Mutating a minibinder against an IS200-like transposase domain

The target is a transposase IS200-like domain-containing protein, and the sequence used here may be just one domain of it. Its binding site combines strands and helices, which present aromatic and aliphatic side chains among polar ones, with loop residues that include the N-terminal segment.

Target sequence: MPGRLIPLVNHEIYHIYNRGIDHRPTFTSKREYKRALLALELYQHLHPPLSLSKIVGLEQQKRLKLIKNLKKIPKLVYIYSYCLMPNHFHILVEQVVDNGISKFLSNFQNSYTRYFNSLNKKDGAIFLDQFKAVRIETKNQFLHVSRYIHLNPYSSYIVRRISDIENYAWSSFKSYLLNDEDKIIDKTKILSFFKDQEKYREFVLNQADYQRELKRIQHLLLE

The binder is a helical miniprotein of 65 residues, starting from this sequence: MSEELRRLLERVGERIPDTPEGRKAFRKLEEAVEAASKHPDDPWVDYQFLIFLALMNALTIIEEQ

Modelled complex:
Amino acid sequence: MPGRLIPLVNHEIYHIYNRGIDHRPTFTSKREYKRALLALELYQHLHPPLSLSKIVGLEQQKRLKLIKNLKKIPKLVYIYSYCLMPNHFHILVEQVVDNGISKFLSNFQNSYTRYFNSLNKKDGAIFLDQFKAVRIETKNQFLHVSRYIHLNPYSSYIVRRISDIENYAWSSFKSYLLNDEDKIIDKTKILSFFKDQEKYREFVLNQADYQRELKRIQHLLLE
Amino acid sequence: MSEELRRLLERVGERIPDTPEGRKAFRKLEEAVEAASKHPDDPWVDYQFLIFLALMNALTIIEEQ
Repeated sequence: MPGRLIPLVNHEIYHIYNRGIDHRPTFTSKREYKRALLALELYQHLHPPLSLSKIVGLEQQKRLKLIKNLKKIPKLVYIYSYCLMPNHFHILVEQVVDNGISKFLSNFQNSYTRYFNSLNKKDGAIFLDQFKAVRIETKNQFLHVSRYIHLNPYSSYIVRRISDIENYAWSSFKSYLLNDEDKIIDKTKILSFFKDQEKYREFVLNQADYQRELKRIQHLLLE
Repeated sequence: MSEELRRLLERVGERIPDTPEGRKAFRKLEEAVEAASKHPDDPWVDYQFLIFLALMNALTIIEEQ
């Protein structure tokens, strides 16, 4: 198979997507979702001090101290938003260092796959071999993609009501509505385009039904 | 191409302003739809997402008028 035609470039922003082989579920329990979120937190860093499996095996005080010190470790990527869906994920990322996105995703997917397989007594890959990437070229695209990612649980009918979108635990949307720093995402760049967090909330939610309809039309394209 | 998608393209084409930005946005939308039809199984590029991205850009231009 040919490799990636256009290489991923430092300081450019990408929409990243991957899914389970044969559309199989990749996140099937709260425990698995939580493990994936820890992997996103850890593997965004250039040189994590330990693998995730070793970190979670540490005595609690040592583990908490190590996690606190992650902020001091340089990053492979900046993560701007994410959504973990039952059989796929979306991440909006900026590449910070050469090959940063590929290394981040390799570490994330491999770490999570080992955990999933161990927990479910399986072996082998659970994600497609290649992740998909689309470069985000403009400010307007950047804002629209953040909204697209945060609306995914609603447009995919996993969340029933628009008012429940902000409570989907496996996306970054709720973090954008809180004042505290987030341990996975950098909220600053997106929020800088909005007067306040309520304006970002309105921006996301005003397209909820439209995005649901568009996704229905996109499914009809797959004949 | 589905009839619904064709009608969507026609509606967007009717509303897009006749400006360089508008013509470029609509052309990119047409290209994304065509590419998705020709390359449904590309392992590197999410063509469904590209249609979404091109459509959102076109709608933004329409709303700014």

All structures and effects on binding described here are predicted by computation, and none has been measured in a laboratory.

In the starting model, the binder's third helix lays Phe49, Phe52, Leu53, Met56 and their neighbours against the target. The loop before that helix meets the target's N-terminus and the stretch around target Lys132, while the first helix reaches target Arg216 and Leu221. Each mutant is made from the best design so far and compared with it, and mutations are always in the binder.

The first mutant combines Asp46→Leu, at a loop residue resting against target Lys132, with Leu55→Tyr, at a third-helix residue touching target Leu214. It is a poorer predicted binder, and its placement on the target is uncertain. Losing a negative charge beside lysine or crowding the helix with a ring could each be responsible.

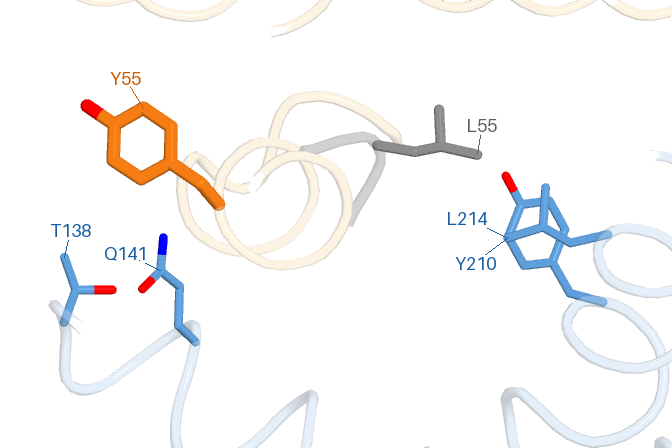
Leu55→Tyr is shown near target Gln141, Tyr210 and Leu214, with the old side chain gray, the new one orange and target residues blue. Here and below, any dashes link polar atoms that lie close in one sampled model; some don't hold up in repeat predictions, and the text doesn't count them.

Pro43→Thr changes a loop residue that only grazes target Gln130, Phe131 and Lys132. The mutation is expected to hurt, and no reliable complex emerges. Since proline restricts the backbone, its value may lie in shaping the loop more than in touching the target.

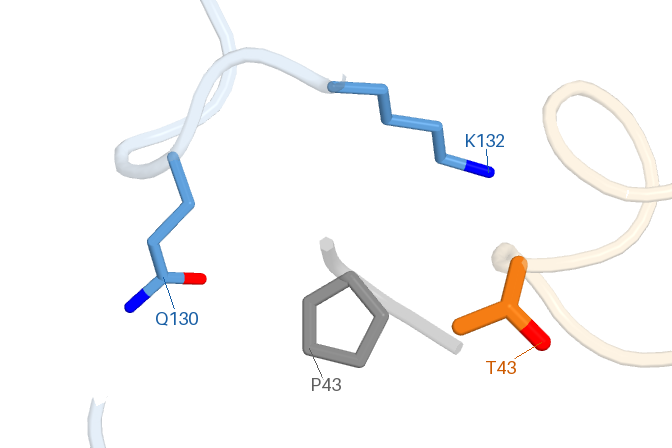
Pro43→Thr is shown beside target Gln130 and Lys132.

Met56→Lys puts a charge where the third helix lies against target His144 and Tyr210. Predicted binding is far poorer, with no dependable binding position. Both side chains are long and flexible, but methionine suits aromatic surfaces, whereas lysine's charged tip is probably costly to shield from water here.

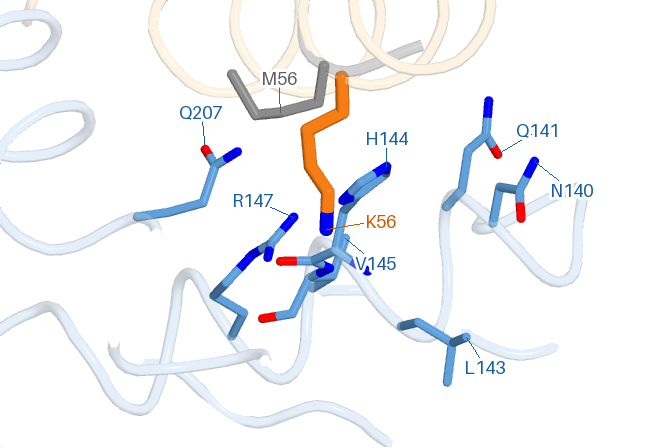
Met56→Lys appears among target residues including Gln141, His144 and Arg147.

The next mutant pairs Glu4→Asp with Trp44→Ile. Glu4, in the first helix, forms a salt bridge with target Arg216. Trp44, in the loop, lies against target Gly3, Arg4 and Gln130, hydrogen-bonds to the backbone of target Pro2, and pairs its own backbone with that of target Ala133. Predicted binding is about the same, so the starting design is kept. Asp4 loses the salt bridge and merely brushes target Leu220, Ile44 retains only target Arg4 and Gln130, and binder Phe49 parts from target Ile136. The contacts do not explain why these losses cost so little.

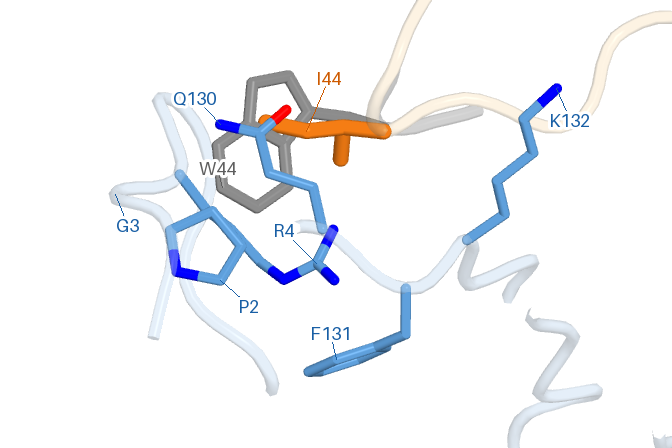
Trp44→Ile is shown with target Pro2 to Arg4 and Gln130 to Lys132.

Phe52→Asp replaces a third-helix ring that sits against target Tyr148 and Leu214 with a small acid. It is expected to make little difference and is not carried forward. Asp52 still touches both residues, hydrogen-bonds to target Tyr148 and Gln218, and forms a salt bridge with target Lys215, while binder Met56 shifts from target Tyr210 to Tyr148. The new polar bonds plausibly make up for the lost hydrophobic surface.

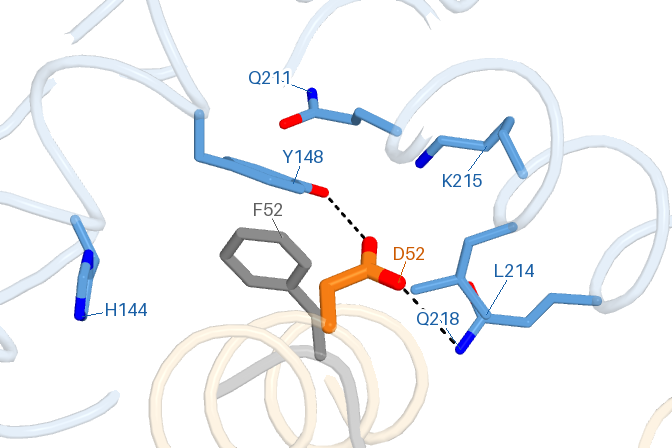
Phe52→Asp is shown with target Tyr148, Leu214, Lys215 and Gln218.

Phe52→Leu alters the same contact with target Tyr148 and Leu214, this time alongside Glu63→Arg, near the helix's end, where there is no steady target contact. This is a much poorer predicted binder that cannot be placed with confidence. Leucine may offer neither the ring's broad surface nor aspartate's polar bonds, although the charge reversal could also be to blame.

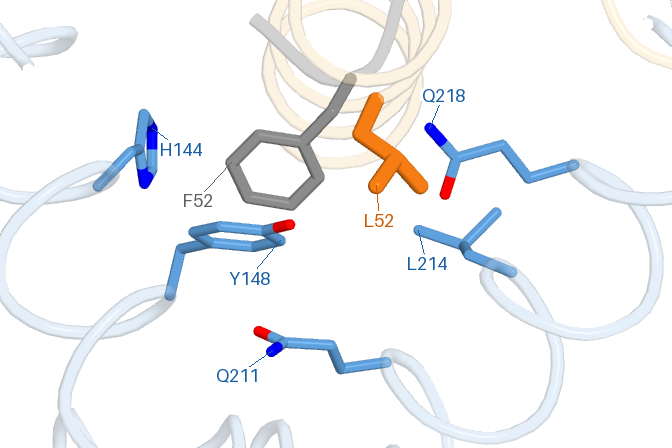
Phe52→Leu appears beside target His144, Tyr148 and Leu214.

Asp42→Glu lengthens a loop residue whose backbone hydrogen-bonds to target Lys132. The change is expected to hurt, and it leaves the arrangement of the complex in doubt. Because the charge is unchanged, aspartate's shorter reach may be what counts, perhaps in supporting the loop's turn.

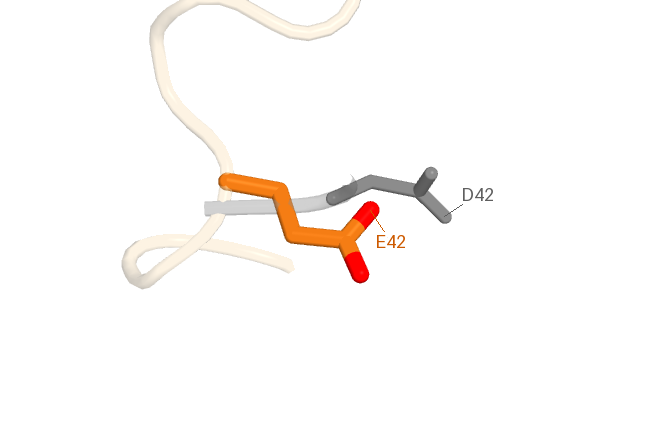
Asp42→Glu is shown with no target residue close enough to be drawn.

Asp42→Trp and Pro43→Asp together alter the residue bonded to target Lys132 and its neighbour, which skims target Gln130 to Lys132. The result is a poorer predicted binder with no trustworthy contacts to inspect. A disturbed loop would fit both this and the earlier single mutations at these positions.

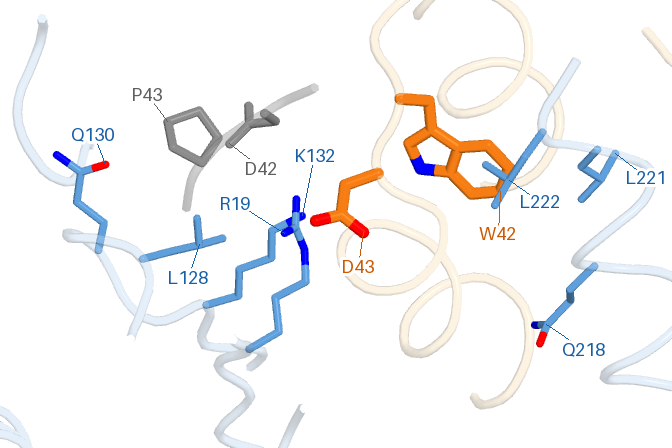
Asp42→Trp and Pro43→Asp are shown with target residues including Gln130, Lys132 and Leu221.

Phe49→Leu and Thr60→Asp lie toward opposite ends of the third helix. Phe49 fills a largely hydrophobic patch of target His15, Val134, Ile136, Val145 and Tyr148, and Thr60 hydrogen-bonds to target His144. The pair is expected to help, and this mutant becomes the best design so far. Leu49 keeps target His15, Val134 and Tyr148, and Asp60 keeps the hydrogen bond. Binder Phe52 now also reaches target His144 and Gln211, and binder Leu53 reaches target Val145. The smaller leucine may let the helix settle closer, and a carboxylate may be a better partner for histidine, but this mutant cannot separate the two.

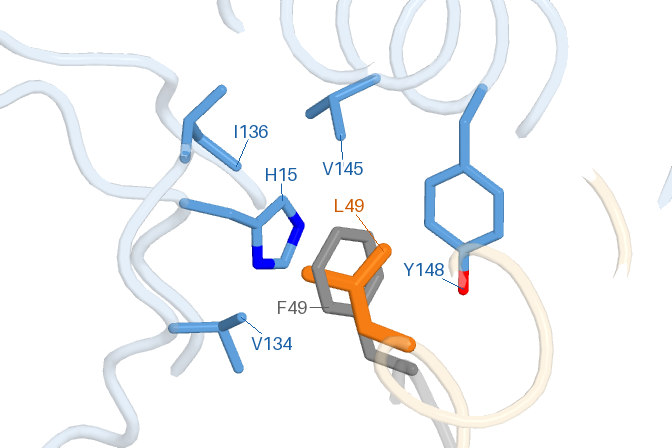
Phe49→Leu is shown among target His15, Val134, Ile136, Val145 and Tyr148.

On that new background, Trp44→Phe shrinks the ring lying against target Gly3, Arg4 and Gln130, while Asp60→Thr restores the original partner of target His144. Together they are expected to hurt, so the pair is dropped. Phe44 keeps the loop's contacts and adds a hydrogen bond from its backbone to target Arg4, but Thr60 has no steady contact. Binder Pro43 gains target Gln130, and binder Glu4 gains target Leu220 while leaving the like-charged target Glu213. The lost bond to His144 looks the likeliest cost.

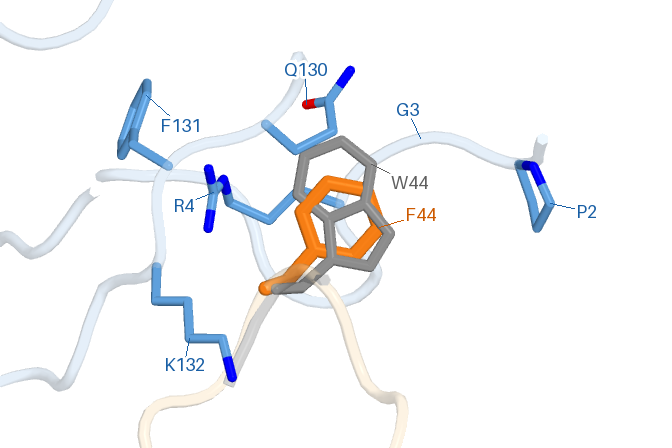
Trp44→Phe appears with target Pro2 to Arg4 and Gln130 to Lys132.

Asp46→Glu adds one carbon to the loop acid that leans on target Lys132. This mutant is a far poorer predicted binder, without a well-defined place on the target. Together with the earlier mutant containing Leu46, it suggests that the position needs a short acid and that charge alone is not enough.

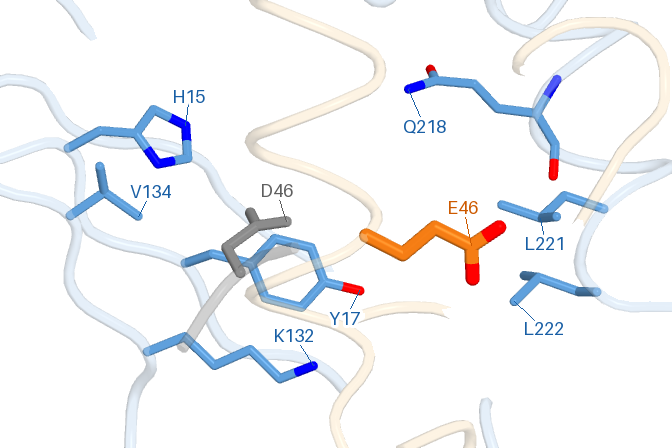
Asp46→Glu is shown near target His15, Tyr17, Lys132 and Val134.

Ala36→Leu enlarges a second-helix residue that scarcely reaches target Leu221, and Asp42→Ile puts a branched hydrophobe where the loop backbone bonds to target Lys132. The combination is expected to hurt badly and yields no convincing complex. Crowding at position 36 is possible, and so is another disturbance of the loop at position 42.

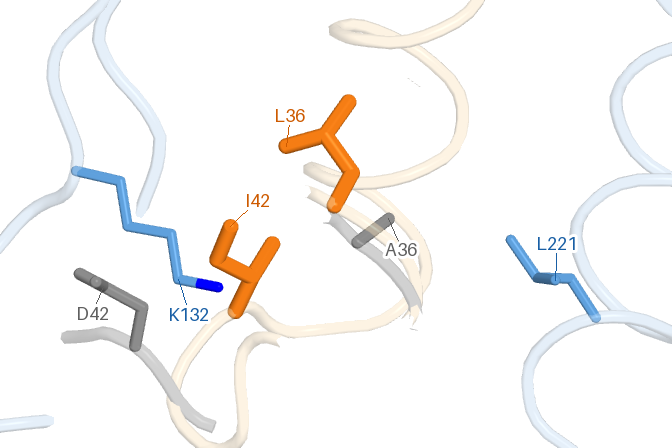
Ala36→Leu and Asp42→Ile are shown with target Lys132 and Leu221.

Asp60→Pro replaces the hydrogen-bond partner of target His144. A much poorer predicted binder results, and its contacts cannot be trusted. Proline cannot make that side-chain bond and lacks the backbone NH that a helix uses, so it probably also distorts the end of the third helix.

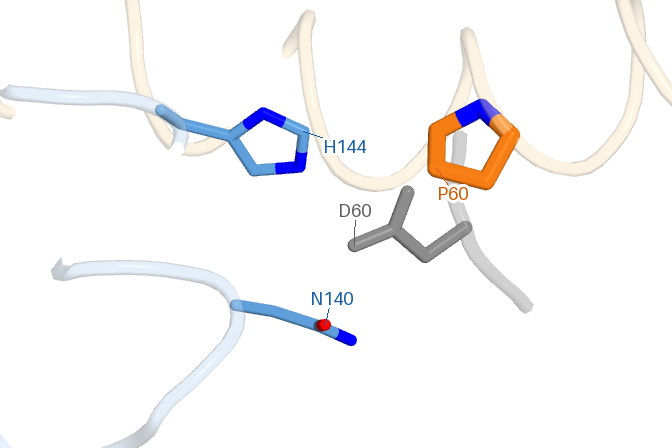
Asp60→Pro appears beside target Asn140 and His144.

Trp44→Phe now comes alone, changing the ring against target Gly3, Arg4 and Gln130 while binder Asp60 stays. It is expected to help and joins the best design so far. Phe44 holds those contacts and the backbone pairing with target Ala133, and its backbone gains a hydrogen bond to target Arg4. Binder Pro43 also settles against target Gln130, so the smaller ring may let the loop fit more snugly. This mutant differs from the earlier Phe44 mutant only at position 60, which shows that the predictions prefer aspartate to threonine there.

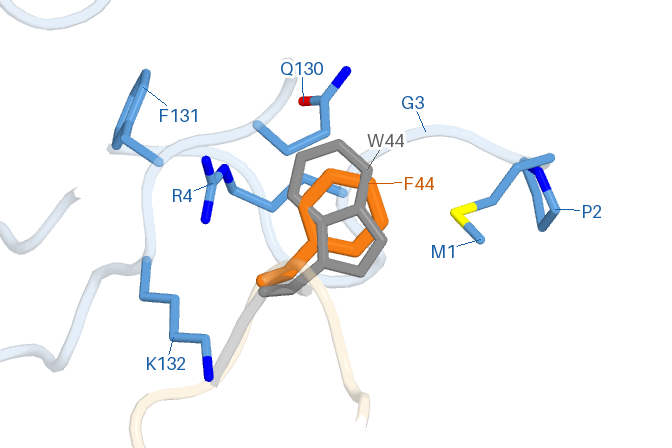
Trp44→Phe is shown with target Met1 to Arg4 and Gln130 to Lys132.

Gln48→Tyr and Leu49→Tyr place adjacent rings early in the third helix. The backbone of Gln48 hydrogen-bonds to target Gln218, and Leu49 nestles against target His15, Val134 and Tyr148. Predicted binding is far poorer, and the binder's orientation is unresolved. The patch accommodates phenylalanine in the starting design, so ring size alone is an unlikely cause. A buried hydroxyl at 49 or added bulk at 48 may be the problem.

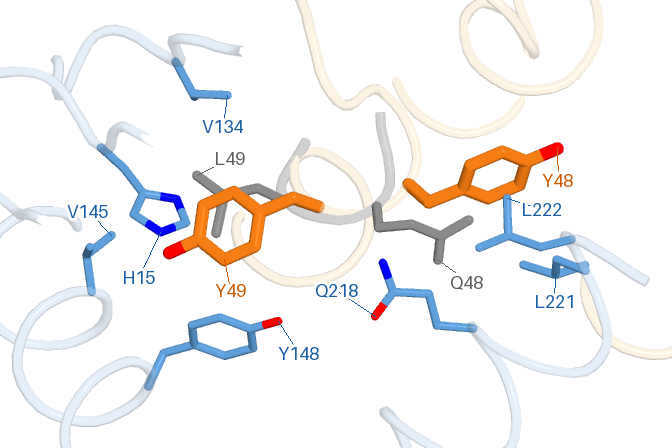
Gln48→Tyr and Leu49→Tyr appear with target residues including His15, Val134, Tyr148 and Gln218.

Leu59→Arg puts a long, charged side chain where the third helix touches target Tyr210. The mutant is a better predicted binder and becomes the best design so far. Arg59 still lies against Tyr210 and adds a hydrogen bond to target Gln207, while binder Met56 regains contact with Tyr210. Arginine's hydrocarbon stem probably stands in for leucine as its tip finds a polar partner, and these gains seem to outweigh the nearby positive charge of target Arg147.

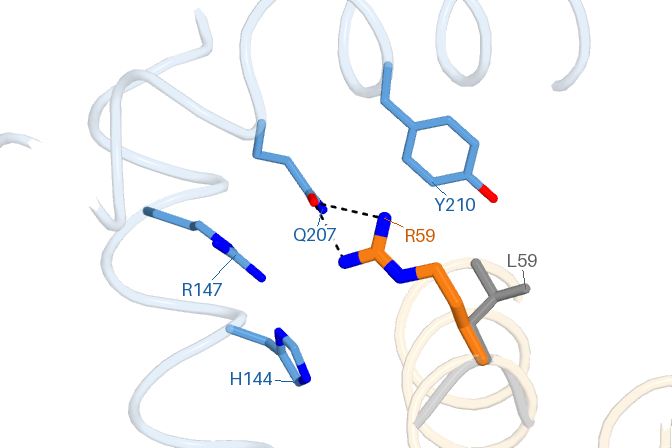
Leu59→Arg is shown with target His144, Arg147, Gln207 and Tyr210.

Ile51→Met changes a third-helix residue in faint contact with target Gln218 and Leu221, and Phe52→Val removes the ring lying against target His144, Tyr148 and Leu214. The pair is expected to hurt greatly, with no reliable binding geometry. Valine is short, forms helices poorly and lacks aspartate's polar bonds, which makes it the likelier cause, though Met51 may contribute.

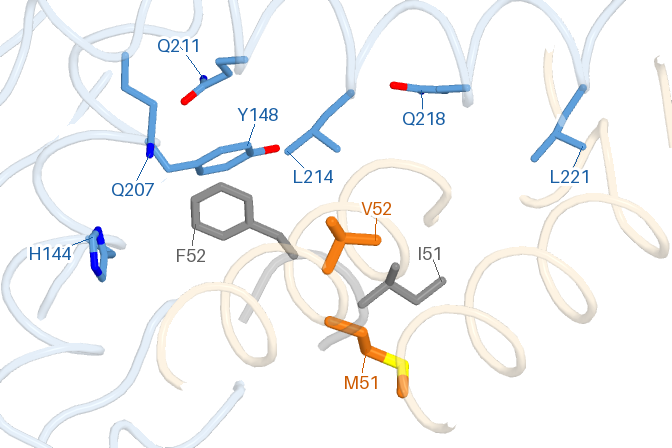
Ile51→Met and Phe52→Val are shown near target His144, Tyr148, Leu214, Gln218 and Leu221.

Leu49→Ser sets a small polar group against target His15, Val134 and Tyr148. It makes a far poorer predicted binder whose position on the target is unclear. Serine probably leaves bare a hydrophobic patch that either leucine or phenylalanine can cover.

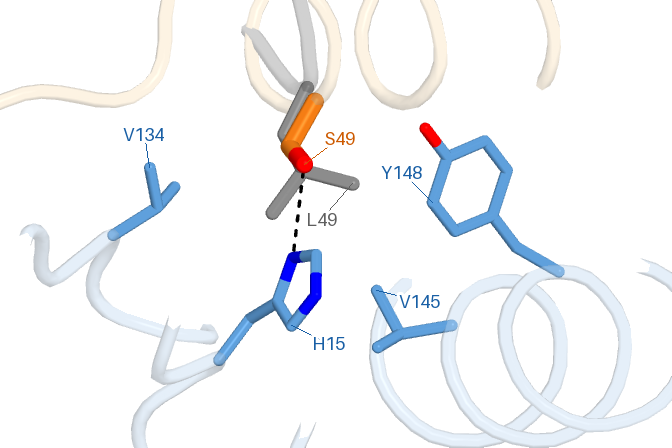
Leu49→Ser appears among target His15, Val134, Val145 and Tyr148.

The best design overall carries Trp44→Phe, Phe49→Leu, Leu59→Arg and Thr60→Asp. It is a far better predicted binder than the starting design, and its interface is modelled with confidence.

Final sequence: MSEELRRLLERVGERIPDTPEGRKAFRKLEEAVEAASKHPDDPFVDYQLLIFLALMNARDIIEEQ

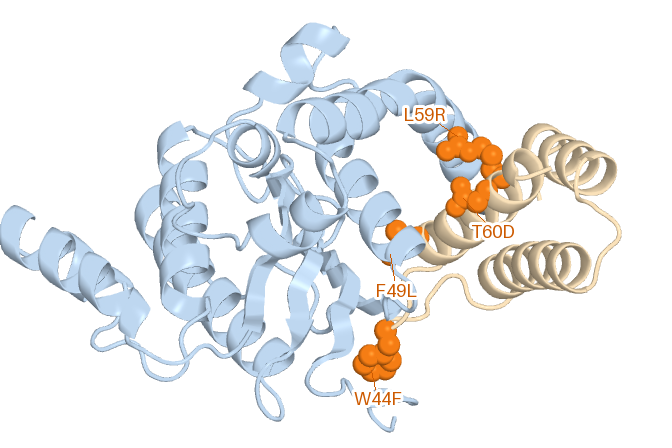
The whole final complex is shown with the target pale blue, the binder pale orange and the side chains that differ from the start as orange spheres.

Against this target, the predictions favor a binder whose third helix presents a hydrophobic face. That means Leu49 on target His15, Val134 and Tyr148, Phe52 on target His144, Tyr148 and Leu214, and Met56 on target His144 and Tyr210, supported by binder Leu50, Leu53 and Leu55. Leucine's advantage over phenylalanine at 49 is never isolated, and aspartate at 52 is an even trade in the starting design. Toward the helix's end, polar partners are preferred, with Arg59 reaching target Gln207 and Asp60 bonding to target His144. In the binder's loop, the predictions favor Phe44 against target Gly3, Arg4 and Gln130, with Asp42, Pro43 and Asp46 left intact.

They disfavor serine at binder position 49, lysine at 56, proline or threonine at 60, threonine at 43, and even the conservative step to glutamate at 42 or 46. Smaller aliphatic residues at 52 and tyrosines at 48, 49 or 55 also look unpromising, although that evidence comes only from paired mutations.